Scientist: An arginine stands on one of the target's helices, beside a leucine, where a nanobody sits. The target is an HPt domain-containing protein from Gammaproteobacteria, with this sequence: MECDNQGAHVTELPVFDPQEALRVTGNRAAIATHLLGLFLNELPEARLVITDLAADGEREALRARVHKLAGSAMYCGAVRLLAASRALEAAIEDGAADVDIETGTRSVLDEIGRFIAAAPKMPG

The starting nanobody is: QVQLVETGGGLVQAGGSLRLSCVASGGTSSIVAIGWFRQAPGKERDFVAGIFWSDGETYYQDSVKGRFTISRDNAKNTVYLQMNSLKPEDTAVYYCKAHLIGPGGRGGSNKVWGRGTLVTVSS

This is the structural model for those sequences.
């Protein structure tokens, strides 16, 4: 029970939460749909940039890019990606060990891929 | 320690096709992405195409979209670049590159390059 308080609950979250996307955009479906389209267009480049920054050891640049990604994920109902992004940002801010930053980075990259793969199945 | 070996280069007439192979060996579990880059004489090394190891998501430079296809065979630790409708401006040395995240990268380079394979497209 107490170990569950660390609940990195990313795996318990849906890839896409449409109700959350509506809620954060004030229940304006057209705005939510537009933002989702912009997000899906930007995600492939984000994945490449994050891979490069991590491979180069650019910790502050990586944190900043992931911070930006988290903001976009929040408005698009990408709740798994948001959780992974926030976890990685926090790990970098807290000076976590390399292994934790590497693990968090792979999680963010994988969640980007999962969200892109889910896009053809999203209502829209 | 990851090593990459490219094969498949050669001389081909404009309009022709070639398939390049990049075989990865060593501690390949840290590989996140493999990409193809090319360097024409007197020019900088440019991105061509890339693929993520875990899910096969692909990325292409605009100038090669529709003509080149990157793919992977994880069982053989191999990434392919199928190059169709080749043009003289595609002439270059083609390199594969792996991005590493994890233990295999910390003991050496986090970016690993192959030695390259020459592609010459004659008009």

Colleague: That is the target's Arg47, numbering each chain sequentially rather than by an antibody scheme. Every structure and outcome here is computed, not measured.

Scientist: Take binder swaps Tyr59Asp and Gly102Leu. Tyr59, in CDR2, rests on target Pro44 and Leu48; Gly102, in CDR3, grazes target Glu102. Which way does binding move?

Colleague: Sharply downward in the prediction, with no reliable placement of the binder. Putting a charge against a nonpolar patch may be costly, but either swap could be responsible.

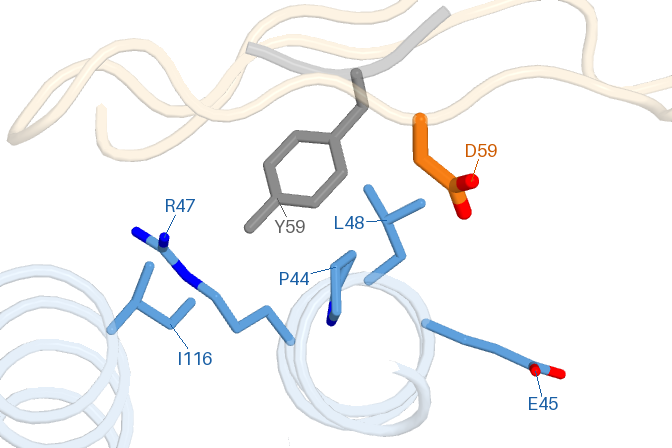
Tyr59Asp near target Pro44, Arg47 and Leu48, with the old side chain gray, the new one orange and target residues blue. Only one of the repeated predictions is pictured each time, with dashes for its possible hydrogen bonds; a bond that most other predictions lack is treated as absent in the text.

Scientist: In the binder, CDR1's Val32 brushes target Thr51 and Leu109, and CDR2's Ser54 hydrogen-bonds to target Asp110. How does Val32Phe with Ser54Asp rank against the current lead?

Colleague: The lead is predicted to bind far more strongly, and the mutant's position is uncertain. Aspartate could repel Asp110, and phenylalanine might not fit.

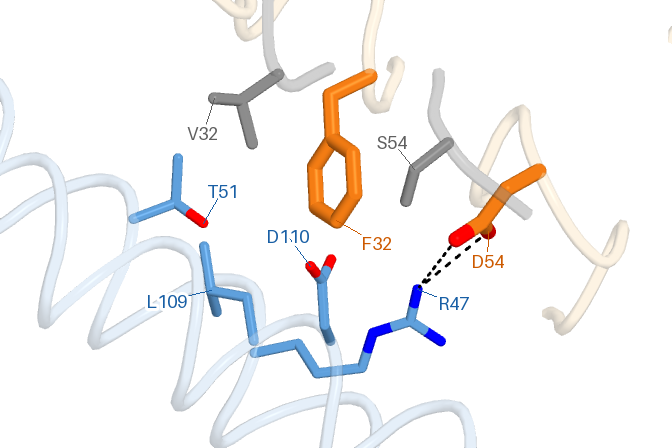
Val32Phe and Ser54Asp with target Arg47, Thr51, Leu109 and Asp110.

Scientist: The binder's Arg106, in CDR3, lightly touches target Asp98, Val99 and Glu102. Would Arg106Met outcompete the lead?

Colleague: No, it is expected to lose. Methionine keeps no consistent contact, which suggests that positive charge helps near those two acids.

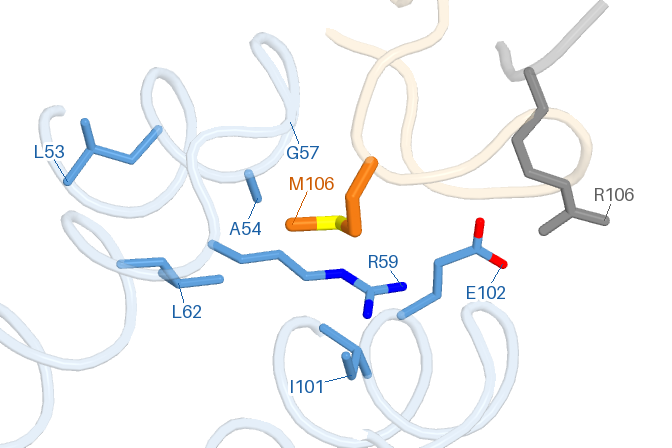
Arg106Met near target Arg59, Ile101 and Glu102, with the old binder laid onto the new pose.

Scientist: Do Tyr59Trp, Gly102His and Arg106Tyr together, at those same binder positions, make binding weaker or stronger?

Colleague: Much weaker, as modelled, without a trustworthy pose. Crowding and the lost charge are both possible causes, but three simultaneous swaps leave that open.

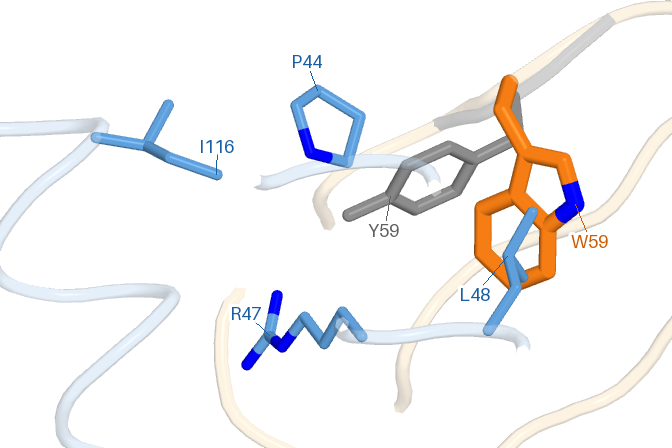
Tyr59Trp beside target Pro44, Arg47 and Leu48, with the mutant laid onto the earlier pose.

Scientist: In CDR3, His99 lies against target Thr51 and hydrogen-bonds to Asp52, while Leu100 skims target Ala55. Is binding better or worse after His99Leu and Leu100Val?

Colleague: Far worse, by prediction. Leu99 still meets Thr51, now joined by binder Val32, and Val100 still skims Ala55. The hydrogen bonds to target Asp52 and Asp110 disappear. Losing the histidine ring may matter, as may reshaping the loop with valine.

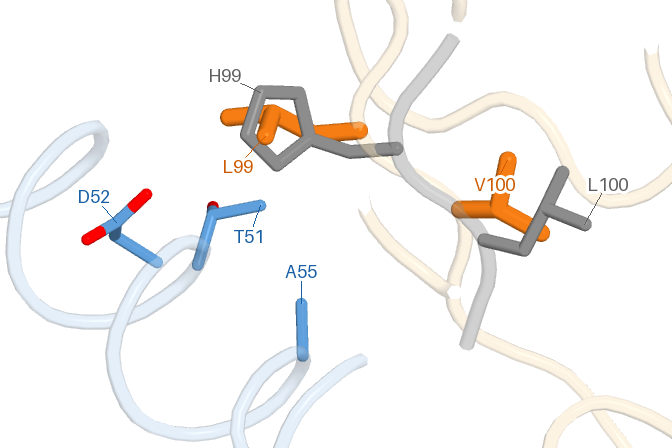
His99Leu and Leu100Val facing target Thr51, Asp52 and Ala55.

Scientist: CDR3's Asn110 leans on target Ala55. In which direction does Asn110Gly take binding?

Colleague: Steeply upward in the prediction, so this mutant becomes the current lead. Gly110 makes a backbone-to-backbone hydrogen bond with Ala55, and binder Ile101 adds contact with target Thr105. Shedding the side chain probably lets the loop settle closer.

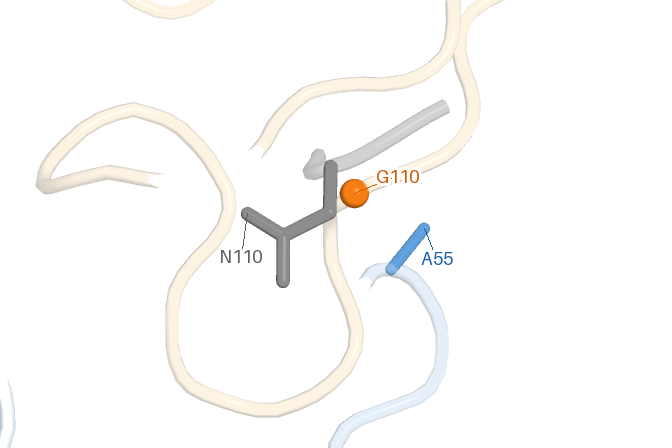
Asn110Gly next to target Ala55.

Scientist: Binder Ile101 sits against target Ala54, Glu102 and Thr105, with a backbone hydrogen bond to target Arg106. Binder Pro103 just reaches Glu102. Which ranks higher, Ile101Leu with Pro103Val or the lead?

Colleague: The lead has the stronger computed binding. Leu101 keeps the backbone bond but trades packing on Glu102 for target Arg106, and Val103 remains peripheral. New polar contacts appear elsewhere, yet binder Arg106 loses its hold on target Asp98 and Glu102. The original pair may shape the loop to position that arginine.

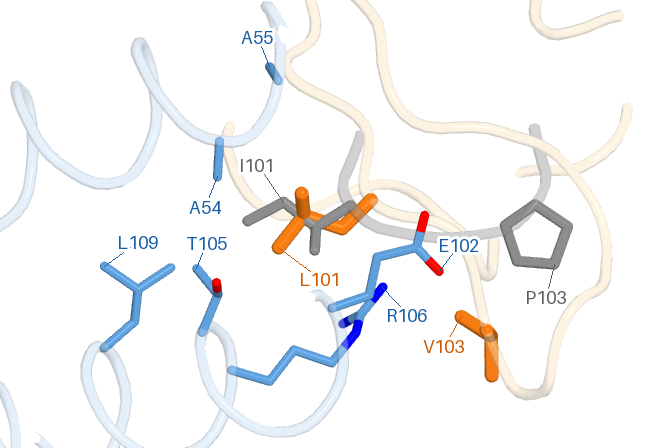
Ile101Leu and Pro103Val among target Ala54, Glu102, Thr105 and Arg106.

Scientist: Binder Gly110 has that backbone bond to target Ala55. Could Gly110Arg outcompete the lead?

Colleague: No, it is predicted to lose heavily. Arg110 touches Ala55 and forms a salt bridge with target Glu102, but gives up the backbone bond and approaches the target's positive Arg59. Binder Arg106 also loses its acidic partners, so the new bridge seems merely to displace an existing one.

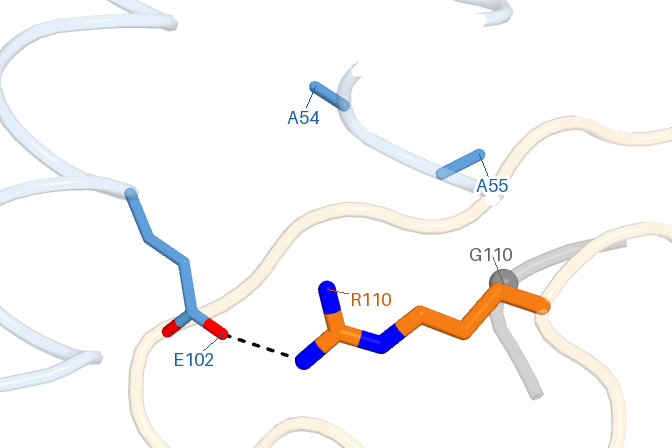
Gly110Arg with target Ala54, Ala55 and Glu102.

Scientist: In the lead, binder Arg106 packs against target Asp98 and Glu102, pairing with the latter's charge. Is Arg106Gly weaker or stronger?

Colleague: Weaker, the prediction says. Glycine makes no lasting contact, and binder His99 slips off target Ala55. As with methionine, the missing positive charge is the likely cause.

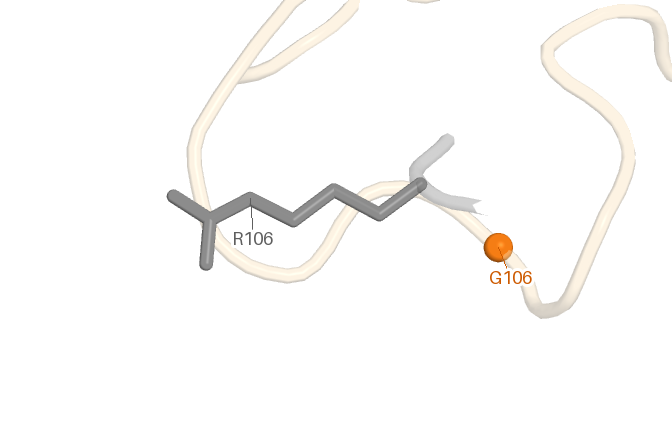
Arg106Gly with the old binder laid onto the new pose and no target residue close enough to draw.

Scientist: CDR2's Asp55 forms a salt bridge with target Arg47, and CDR3's Gly108 grazes target Ala55 and Asp56. Better or worse after Asp55Ser and Gly108Arg?

Colleague: Predicted binding is much worse, and no convincing pose emerges. Serine cannot replace the charge pairing, though arginine might also disturb the glycine-rich loop.

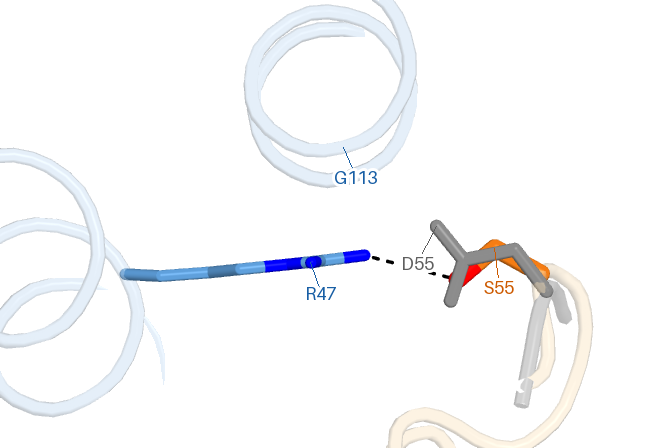
Asp55Ser near target Arg47 and Gly113.

Scientist: CDR1's Ala33 has no regular contact, while binder His99 touches target Thr51 and Ala55 and bonds to Asp52. Which way does binding go with Ala33Leu and His99Phe?

Colleague: Upward, as computed, and both swaps carry forward. Leu33 reaches target Leu48 and Thr51, Phe99 covers Thr51 and Ala55, and binder Tyr59 gains a hydrogen bond to target Arg47. The bonds from position 99 to Asp52 and from Gly110 to Ala55 go, so neither looks essential. Fuller nonpolar packing probably compensates, though the credit cannot be divided.

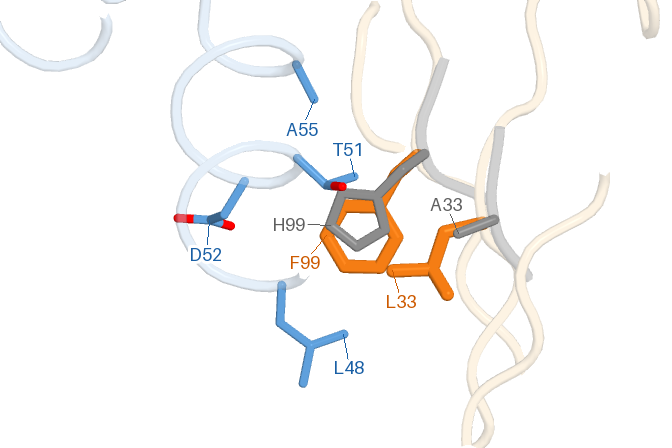
Ala33Leu and His99Phe against target Leu48, Thr51, Asp52 and Ala55.

Scientist: Binder Ile34, in CDR1, and Trp53, in CDR2, have no persistent contacts; Glu57 brushes target Arg47 and Ala117. Rank Ile34Met, Trp53Leu and Glu57Gln together against the lead.

Colleague: The mutant appears stronger in the prediction and becomes the current lead. Gln57 hydrogen-bonds to Arg47, binder Tyr59 shifts its bond to target Pro44's backbone, and Gly110 regains its bond to Ala55. Glutamine may offer better geometry, but Met34 and Leu53, still without steady contact, could help by shaping the loops.

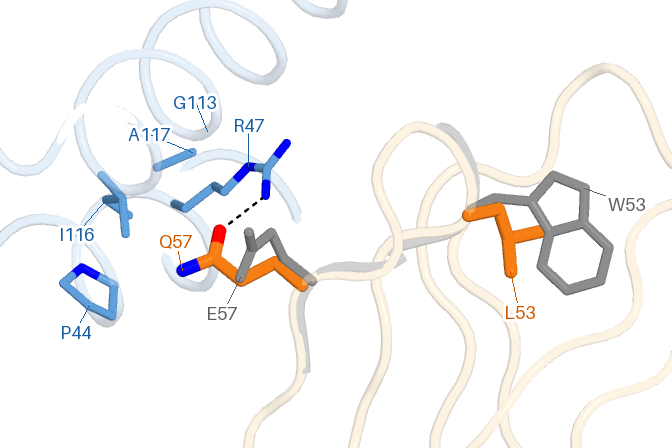
Glu57Gln and Trp53Leu with target Pro44, Arg47 and Ala117.

Scientist: Binder Val32 now rests on target Arg106, Tyr59 holds target Pro44 and Leu48, and Gly108 skims target Ala55, Asp56 and Gly57. Would Val32Arg, Tyr59Leu and Gly108Tyr outcompete the lead?

Colleague: No, that mutant is expected to fall far behind. Tyr108 finds target Thr51, Ala55 and Leu109, but Arg32 brings positive charge beside target Arg106. Leu59 keeps the packing without the hydrogen bond, and binder Ile101 loses its backbone bond. Repulsion and lost bonds plausibly outweigh the added packing.

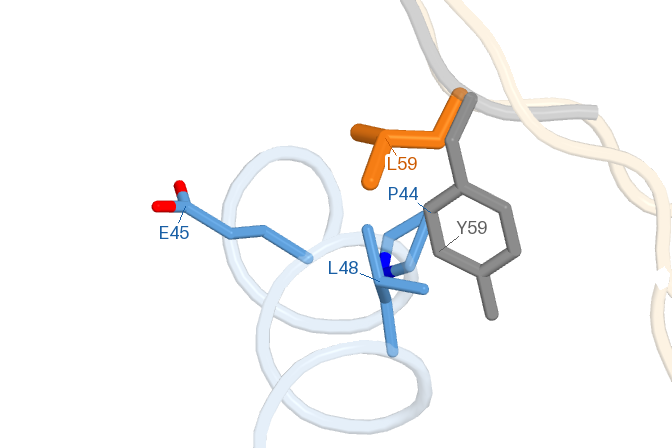
Tyr59Leu by target Pro44, Glu45 and Leu48, with the old binder laid onto the new pose.

Scientist: Binder Gly102 grazes target Glu102 and Arg106, Gly110 bonds to target Ala55, and CDR3's Lys111 bridges target Asp52 and Asp56. Weaker or stronger with Gly102Trp, Gly110Ala and Lys111Arg?

Colleague: Weaker, as modelled. Trp102 spreads over target Ala54, Arg59, Leu62 and their neighbors, and Arg111 keeps both salt bridges. However, Ala110 and binder Ile101 lose their backbone bonds, and binder Arg106 stops packing against target Asp98. A broader footprint may not repay a rearranged loop.

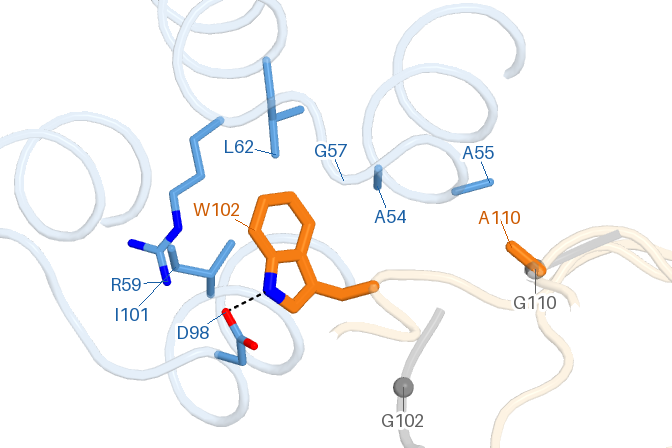
Gly102Trp and Gly110Ala near target Ala54, Ala55, Arg59 and Leu62, with the old binder laid onto the new pose.

Scientist: CDR1's Ser29 has no stable contact, Leu33 lies on target Leu48 and Thr51, and Gly102 again grazes the target. Better or worse after Ser29Thr, Leu33Gln and Gly102Ile?

Colleague: Worse, according to the prediction. Thr29 just reaches target Arg106, and Ile102 bonds to target Ala54 through its backbone. But Gln33 loses Leu48, and binder Tyr59 and Ile101 lose their hydrogen bonds. Polar glutamine may suit that patch poorly, while isoleucine may shift CDR3.

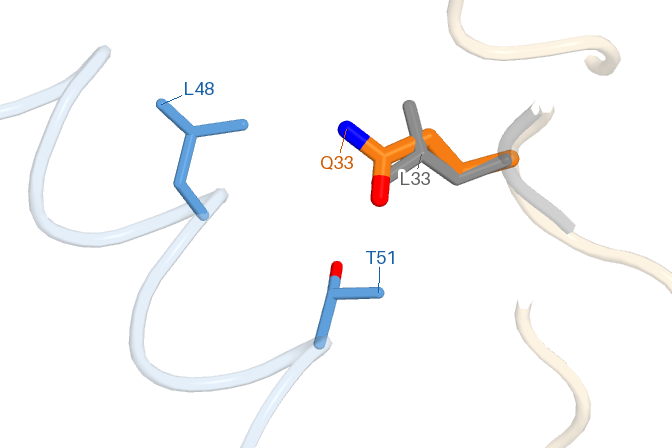
Leu33Gln facing target Leu48 and Thr51.

Scientist: Which design comes out best overall?

Colleague: The one carrying Ala33Leu, Ile34Met, Trp53Leu, Glu57Gln, His99Phe and Asn110Gly. Its interface is confidently modelled, and its predicted binding is far better than the start's. Its sequence is: QVQLVETGGGLVQAGGSLRLSCVASGGTSSIVLMGWFRQAPGKERDFVAGIFLSDGQTYYQDSVKGRFTISRDNAKNTVYLQMNSLKPEDTAVYYCKAFLIGPGGRGGSGKVWGRGTLVTVSS

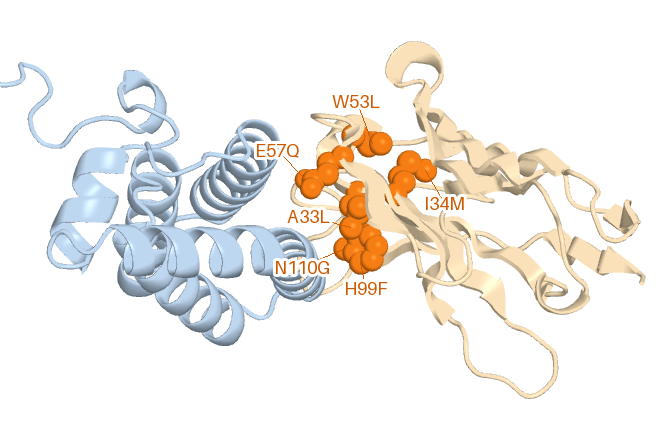
The final complex, with the target pale blue, the binder pale orange and changed side chains as orange spheres.

Scientist: What does this target want from a binder?

Colleague: The predictions favor nonpolar cover for target Pro44, Leu48 and Thr51, supplied by binder Leu33, Phe52, Tyr59 and Phe99, with Ile101 against target Ala54 and Thr105. Around that, they favor polar partners: binder Asp55 and Gln57 for target Arg47, Ser54 for target Asp110, Arg106 for target Asp98 and Glu102, and Lys111 for target Asp52 and Asp56.

Single swaps give the clearest support to glycine at binder position 110 and arginine at 106. The predictions also lean against placing like charges together, replacing Tyr59, or adding bulk at binder Gly102 and Gly108, although those last positions only change alongside others.